The target is a PASTA domain-containing protein from Actinomycetes: MTPSSSSSSSSASEPAGSVVDQAKADLTKRLGVDAAEVSVVSSEEVTWPDGSLGCPEPGMRYTQALVPGNRTVLEAGGKQYSYHSGGHRAPFLCEQPQPPSR

The starting binder is an antibody Fv, with its heavy chain (HC) and light chain (LC) each numbered sequentially: VH: QVQLLESGGKLVKPGGSLRLSCAASGFTFSSHDMIWIRQAPGKGLEWISYISKDGSKTIYADSLMGRFTISRDNAKNSLYLQMNSLRTEDTAVYYCARETTVTLTEYITIAATTHWGQGTLVTVSS VL: DIVMTQSPLSLPVTPGEPASISCRSSQSLLDPVGINMLEWYLQKPGQSPQLLIYLASNRFSGVPDRFSGSGSGTDFTLKISRVEAEDAGVYYCMQLFKFPLTFGGGTKVEIK

Folding the sequences together gives this model.
Amino acid sequence: MTPSSSSSSSSASEPAGSVVDQAKADLTKRLGVDAAEVSVVSSEEVTWPDGSLGCPEPGMRYTQALVPGNRTVLEAGGKQYSYHSGGHRAPFLCEQPQPPSR
Amino acid sequence: QVQLLESGGKLVKPGGSLRLSCAASGFTFSSHDMIWIRQAPGKGLEWISYISKDGSKTIYADSLMGRFTISRDNAKNSLYLQMNSLRTEDTAVYYCARETTVTLTEYITIAATTHWGQGTLVTVSS
Amino acid sequence: DIVMTQSPLSLPVTPGEPASISCRSSQSLLDPVGINMLEWYLQKPGQSPQLLIYLASNRFSGVPDRFSGSGSGTDFTLKISRVEAEDAGVYYCMQLFKFPLTFGGGTKVEIK
Repeated sequence: MTPSSSSSSSSASEPAGSVVDQAKADLTKRLGVDAAEVSVVSSEEVTWPDGSLGCPEPGMRYTQALVPGNRTVLEAGGKQYSYHSGGHRAPFLCEQPQPPSR
Repeated sequence: QVQLLESGGKLVKPGGSLRLSCAASGFTFSSHDMIWIRQAPGKGLEWISYISKDGSKTIYADSLMGRFTISRDNAKNSLYLQMNSLRTEDTAVYYCARETTVTLTEYITIAATTHWGQGTLVTVSS
Repeated sequence: DIVMTQSPLSLPVTPGEPASISCRSSQSLLDPVGINMLEWYLQKPGQSPQLLIYLASNRFSGVPDRFSGSGSGTDFTLKISRVEAEDAGVYYCMQLFKFPLTFGGGTKVEIK
């Protein structure tokens, strides 16, 4: 019963569960809390209207393309945190989220 | 053939004003965002201003401290740079450049800077 | 502001030999659809800059195939497979990812 066979070579497409795990890891590090203190409110596949992934920032220039991605909402300490991902962009915290196309 | 020709560069005293022009031909000027870039003698390139194709959005480098104004007249195929309160550090060759929308796939587009003018020299000296 | 750092500052090259120029950005220029918003320019002596490479790796129309661009994210390279006398000048990278648009400090290529 050695645990050595657990998925060490998984270079395949990233599943939705991995997106949630990455978002939780980022939030626990950012807040300095244990993973048990972070809960998942929702995680859904979305289509973003452009390369901002629903998180436009001043001065940025965005590719005009529909981008399949994910929106993961986490909760910690009574506050909710929106994590966006899509294409080549790993999940990141969005401070002022905008709605996806669908 | 795409052509951009700057004019109006000359010797100006510190504190003076000067208006540069960029005449465009060989393409539909009103379909392209435009930028100004400058190069001090013996130095590198510095972006200074941007204007959208319809003129509704303008952006300036912070180093200009509000002293310059970019504008365009699409009916005359012309881009302008009004320079006020000129300083010796504004001495440079000023280039206009055209941005173009590059279509990568049917549904993916992005901006690129593709063509530059020949430049016009502004010298600010007492 | 995105800082663009080029190396080397000066590059003497014997005609017919390869040349390689590095450009490094202070933050990633890769957008979510896999596009790197970086351009390479050559400014020949006494001339205005001319576009060589757009989107990190695409040769602009009329640019000889001895020029190639590569890299992604923060590290980019311009290569000249066999330098010719007409390739002398200053090479600049520029990022278009975020205003203000910023240039590398330049690499002067000299023919020996």

All structures and binding outcomes here are computed predictions, and none has been measured in an experiment.

Trial 1 makes the mutations LC G34Y/F99V. LC Gly34, in CDR-L1, grazes target His88, while LC Phe99, in CDR-L3, lies against target Gly59 and Arg61 and shares a backbone hydrogen bond with Gly59. The variant ranks far lower than the starting design. No reliable pose emerges, so neither mutation can be singled out.

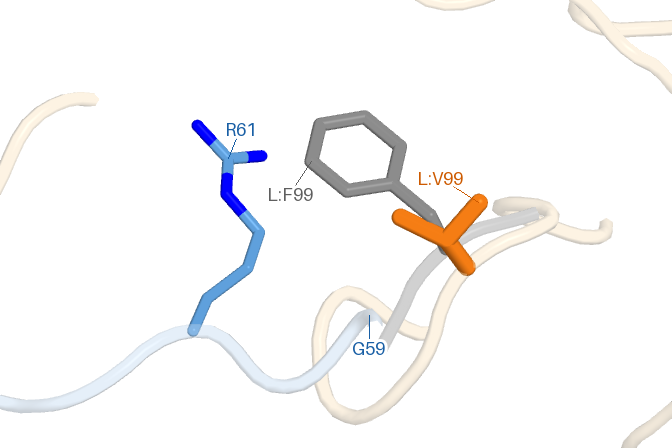
LC F99V near target Gly59 and Arg61, with the variant laid onto the earlier pose; in close-ups the old side chain is gray, the new one orange and the target's residues blue. Here and below, any dashes link polar atoms that lie close in one sampled model; only those that persist from model to model count as bonds in the text.

Trial 2 combines HC E99P with LC L96W/K98N. HC Glu99, in CDR-H3, forms a salt bridge with target Arg61; in CDR-L3, LC Leu96 brushes that arginine and LC Lys98 rests on target Met60. Predicted binding is much weaker, again without a dependable pose. Proline cannot form the salt bridge, though the other mutations may also contribute.

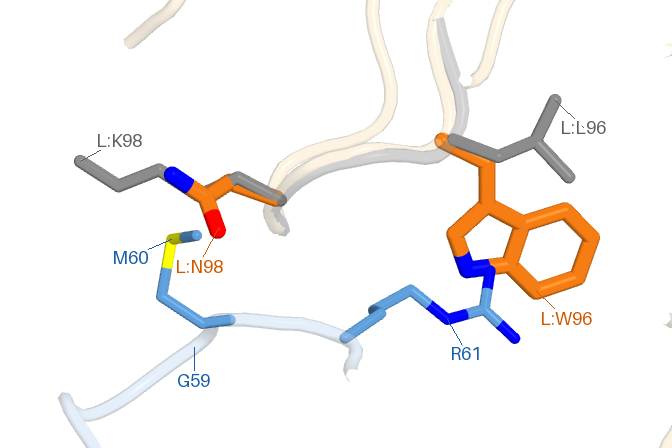
LC L96W/K98N near target Gly59, Met60 and Arg61, with the variant laid onto the earlier pose.

Trial 3 tests HC E106P, at a CDR-H3 position with no lasting target contact. The modelled interaction is essentially unchanged. Proline makes no steady contact either, and the loop appears to tolerate its rigidity. The mutation is not kept.

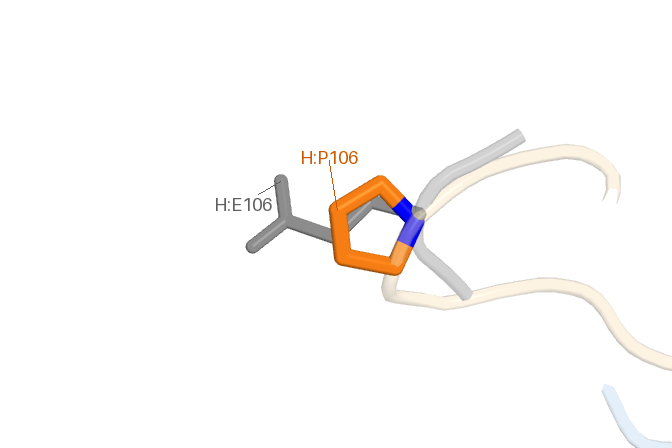
HC E106P, with no target residue close enough to be drawn.

Trial 4 introduces LC P32A in CDR-L1. The proline sits against target Gly51, Leu53 and Arg89, and its backbone hydrogen-bonds to that of target His88. This variant is predicted to bind more tightly and becomes the parent sequence, the best design so far and the basis for further mutations. Alanine keeps only the Leu53 contact and the backbone bond, but LC Val33 now reaches target Ala65 and LC Met37 reaches target Tyr62. Removing the ring may let the loop settle more comfortably.

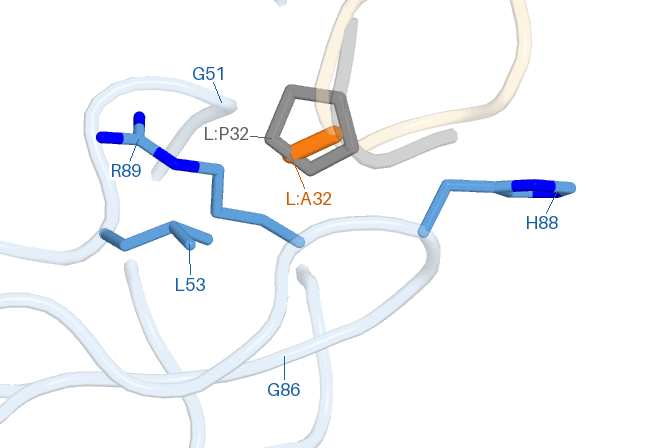
LC P32A among target Gly51, Leu53, His88 and Arg89.

Trial 5 makes HC I108V, shortening a CDR-H3 side chain that rests on target Ala65. It ranks about level with the parent sequence, which stays in place. Valine preserves the contact, so isoleucine's extra carbon seems to add little.

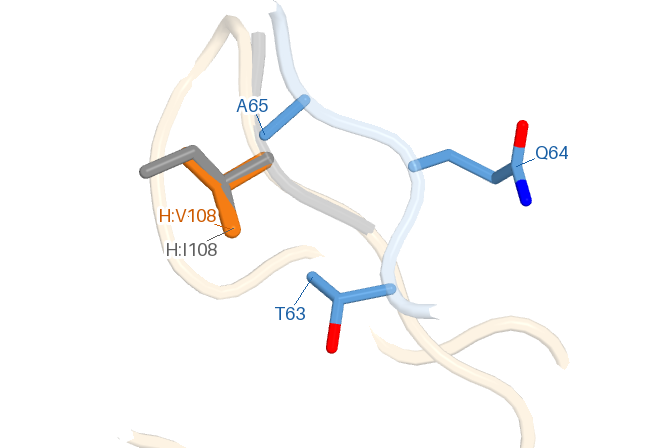
HC I108V beside target Thr63, Gln64 and Ala65.

Trial 6 brings together LC V33T/L96A/F99V. LC Val33 touches target Thr63 and Ala65, LC Leu96 skims target Arg61, and LC Phe99 lies over target Gly59 and Arg61. The modelled interaction gets weaker. LC Thr33 hydrogen-bonds to target Thr63 but leaves Ala65, and LC Ala96 contacts target Arg61. LC Val99 touches target Gly59 and Met60, giving up the arginine and the backbone bond, while LC Phe97 loses its hold on target Met60 and Arg61. New heavy-chain contacts apparently fail to make up for this disturbance of CDR-L3.

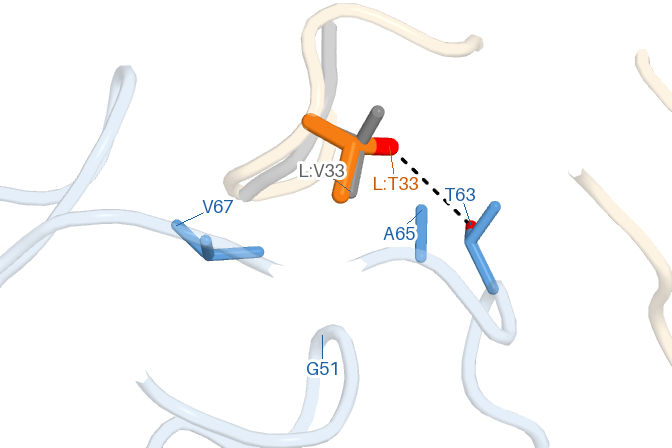
LC V33T near target Gly51, Thr63, Ala65 and Val67.

Trial 7 pairs HC T109S with LC D31E/G34D. HC Thr109 makes a backbone hydrogen bond with target Gln64, LC Asp31 hydrogen-bonds to target Thr63, and LC Gly34 just reaches target His88. The variant is predicted to bind far more weakly. Both hydrogen bonds survive, and LC Asp34 adds one to target His88, but HC Ile108 and LC Val33 both lose target Ala65. The larger CDR-L1 side chains may push neighboring residues out of position, although no mutation is isolated.

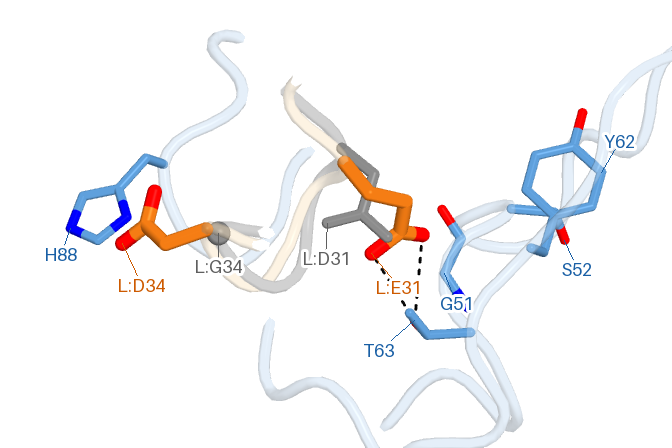
LC D31E/G34D near target Gly51, Thr63 and His88.

Trial 8 tests LC L101Y, at a CDR-L3 position in marginal contact with target Arg61. It ranks lower than the parent sequence. The tyrosine hydrogen-bonds to the arginine, and HC Asp33 gains a salt bridge to it, while LC Met37 loses target Arg61 and Tyr62. The new partners may draw the arginine into a less favorable position, but the contacts alone do not settle the cause.

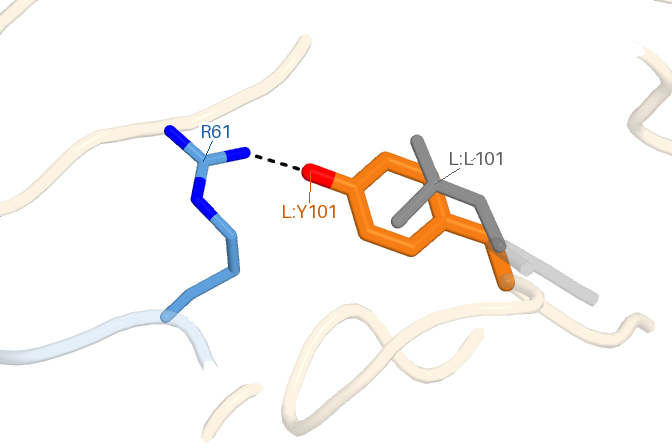
LC L101Y beside target Arg61.

Trial 9 makes LC F99K, replacing the ring that covers target Gly59 and Arg61. The modelled interaction gets much weaker. The pose shifts: lysine forms a salt bridge with target Glu57 and touches Met60, but the backbone bond to Gly59 is gone. HC Ile108 and HC Ile110 also come away from target Ala65 and Thr63, respectively. A flat ring probably suits the glycine and arginine better than a flexible chain bearing the arginine's own charge.

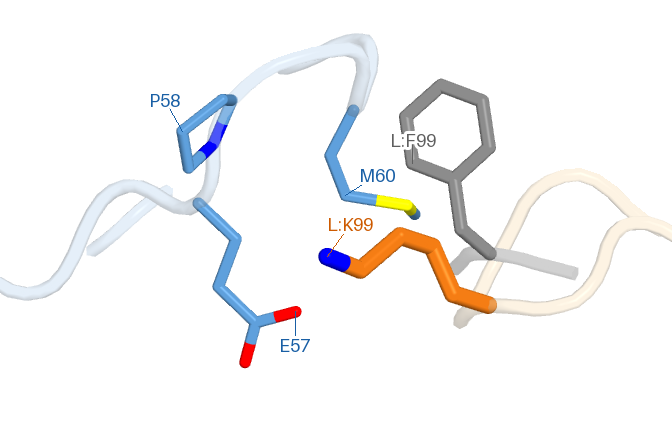
LC F99K near target Glu57, Pro58 and Met60, with the old binder laid onto the new pose.

Trial 10 combines HC I110N with LC F97L. HC Ile110 leans on target Thr63; LC Phe97 lies against target Met60 and bonds to the backbone of target Arg61. Predicted binding is tighter, and both mutations enter the parent sequence. Asparagine hydrogen-bonds to the threonine, a natural partner for an amide, and leucine retains both of phenylalanine's interactions. Either mutation could account for the gain. LC Met37 loses target Tyr62, so that contact appears dispensable.

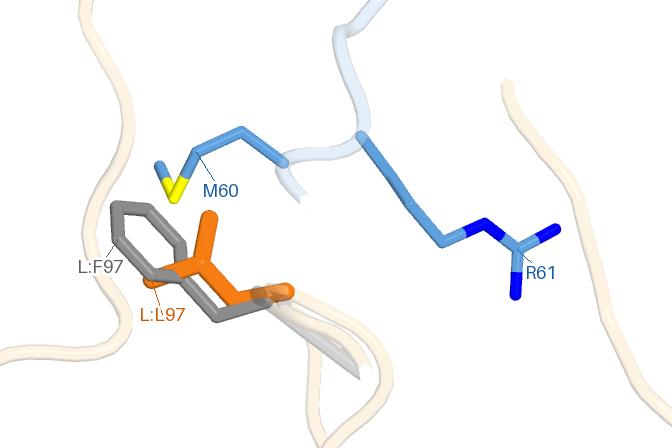
LC F97L beside target Met60 and Arg61.

Trial 11 introduces LC G34H, where glycine makes only glancing contact with target His88. The variant is predicted to bind more weakly. The two histidines pack together, but LC Val33 loses target Ala65, as it did in the variant containing LC Asp34. Glycine may permit a loop shape that residues with side chains adopt less easily.

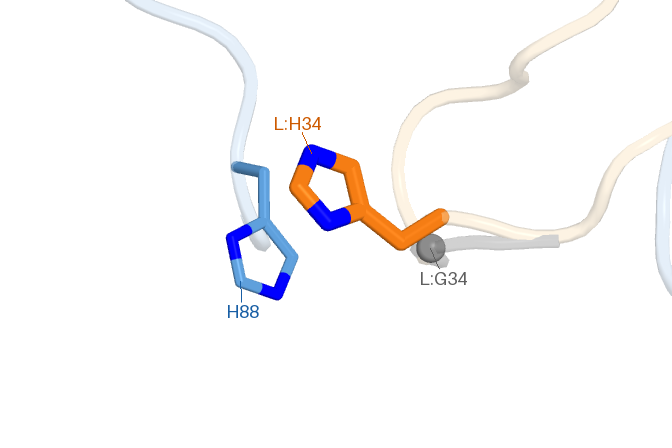
LC G34H beside target His88.

Trial 12 joins HC Y107T with LC M37P/F99Y. HC Tyr107 lightly touches target Gln64 and Ala65, LC Met37 rests on target Arg61, and LC Phe99 covers target Gly59 and Arg61. The modelled interaction gets stronger, and all three mutations are carried forward. HC Thr107 remains peripheral and LC Pro37 makes no steady contact. LC Tyr99 keeps the ring's contacts and the backbone bond while adding a hydrogen bond to target Arg61, which also gains one from the LC Leu96 backbone. Better support for the arginine is a plausible reason, though the mutations' separate shares are unknown.

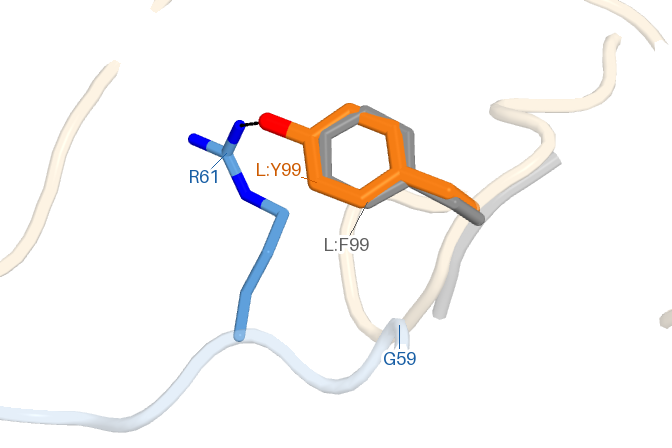
LC F99Y beside target Gly59 and Arg61.

Trial 13 tests HC K57T in CDR-H2, where the lysine has no stable contact with the target. The ranking hardly moves, and the parent sequence is retained. Threonine also stays clear of the target, which probably explains why the lost charge matters little.

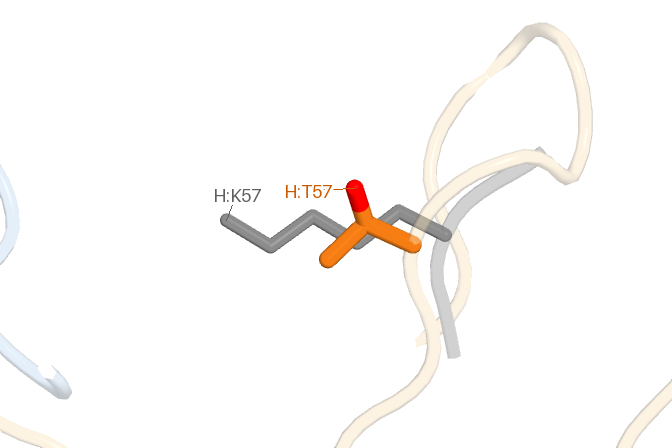
HC K57T, with no target residue near enough to be shown.

Trial 14 makes LC A32L. The alanine touches target Leu53 and forms the backbone bond with target His88. This variant ranks far below the parent sequence. Leucine contacts target Leu53 and Arg89, but the backbone bond disappears. Its bulk likely holds the two main chains too far apart.

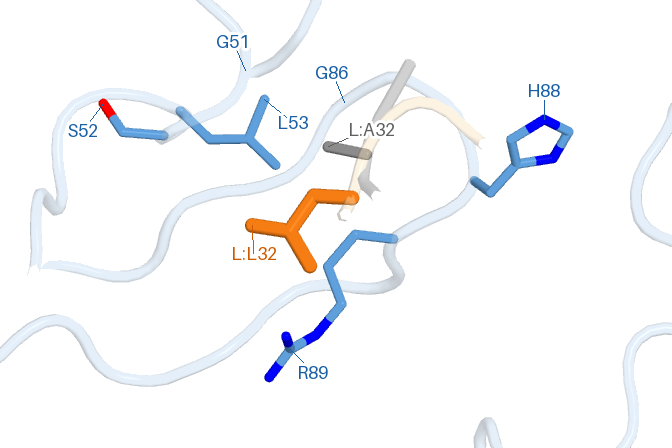
LC A32L among target Gly51, Leu53, His88 and Arg89.

Trial 15 combines HC I108L with LC L96F/Y99L. HC Ile108 contacts target Ala65, the LC Leu96 backbone bonds to target Arg61, and LC Tyr99 engages target Gly59 and Arg61. Predicted binding weakens. HC Leu108 adds a contact with target Thr63, and LC Phe96 lies against target Arg61 without the hydrogen bond. LC Leu99 keeps its hold on target Gly59 but loses the arginine entirely. The lost bonds to that arginine are a likely cost, though the three mutations cannot be separated.

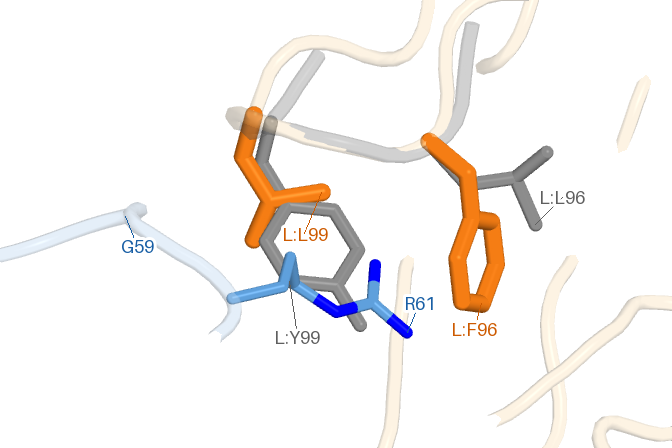
LC L96F/Y99L beside target Gly59 and Arg61.

Trial 16 introduces LC A32G, removing the methyl group that meets target Leu53. The variant is predicted to bind much more weakly. The backbone bond to target His88 persists, but the Leu53 contact is lost, and glycine may also loosen the loop. Alanine seems large enough to reach the leucine yet small enough to let the backbones pair.

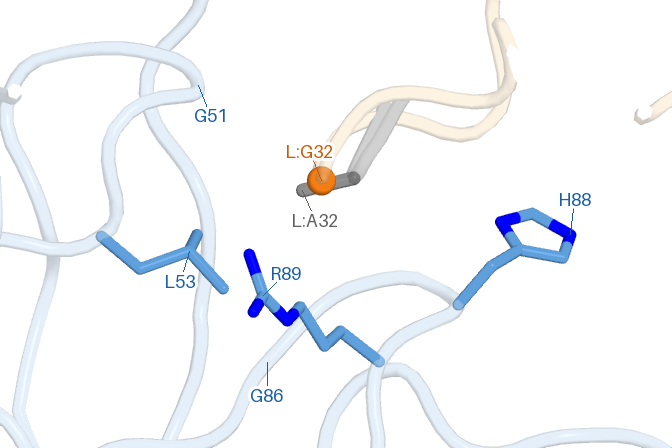
LC A32G among target Gly51, Leu53, His88 and Arg89.

Trial 17 pairs HC E99D with LC I35S. HC Glu99 forms the salt bridge with target Arg61, and LC Ile35 grazes target Thr63. The modelled interaction becomes far weaker. Aspartate keeps the bridge and serine still skims the threonine, while LC Val33 loses target Ala65. These modest changes do not readily explain so large a drop; a shorter acid might strain the bridge, or isoleucine might be needed to support CDR-L1.

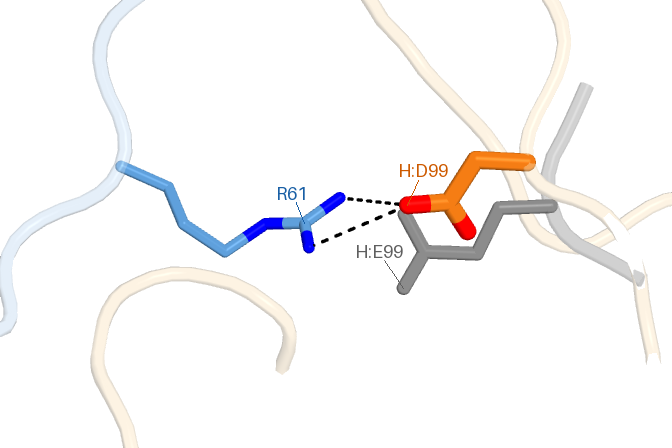
HC E99D beside target Arg61.

The best design overall comes from trial 12 and carries HC Y107T/I110N and LC P32A/M37P/F97L/F99Y. It ranks far higher than the starting design, and its interface is predicted with confidence.

Its sequence is: VH: QVQLLESGGKLVKPGGSLRLSCAASGFTFSSHDMIWIRQAPGKGLEWISYISKDGSKTIYADSLMGRFTISRDNAKNSLYLQMNSLRTEDTAVYYCARETTVTLTETITNAATTHWGQGTLVTVSS VL: DIVMTQSPLSLPVTPGEPASISCRSSQSLLDAVGINPLEWYLQKPGQSPQLLIYLASNRFSGVPDRFSGSGSGTDFTLKISRVEAEDAGVYYCMQLLKYPLTFGGGTKVEIK

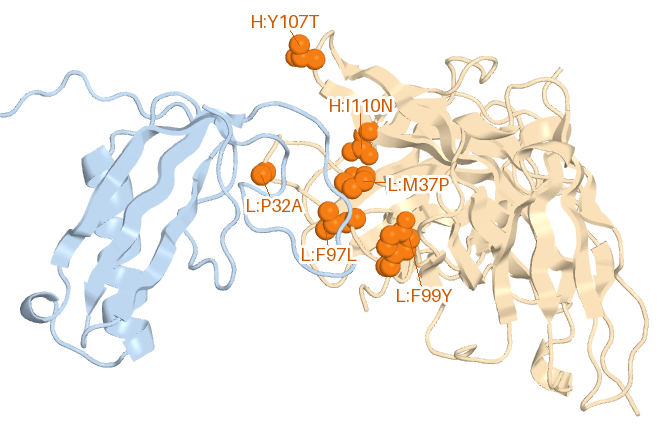
The whole final complex, with the target pale blue, the binder pale orange and the side chains that differ from the start as orange spheres.

The predictions favor a binder that follows the target loop from Gly59 to Ala65 and surrounds Arg61. That arginine is best served by glutamate at HC 99, backbone hydrogen bonds from LC Leu96 and LC Leu97, and an aromatic ring at LC 99, with tyrosine adding a further hydrogen bond. LC Leu97 and LC Lys98 cover target Met60. Target Thr63 takes polar partners, LC Asp31 and HC Asn110, while target Gln64 pairs with the backbone of HC Thr109. Target Ala65 suits branched hydrophobic side chains: valine at LC 33 and isoleucine or valine at HC 108. Beside target Leu53 and His88, the predictions favor alanine at LC 32 and glycine at LC 34.

They disfavor leucine or glycine at LC 32, histidine at LC 34, lysine at LC 99 and tyrosine at LC 101. Every variant with a non-aromatic residue at LC 99, or a replacement at HC 99 or LC 96, also ranks lower, although most of that evidence comes from combined mutations. Above all, the predictions argue against adding a hydrogen bond or salt bridge at the expense of the existing backbone pairing and close packing.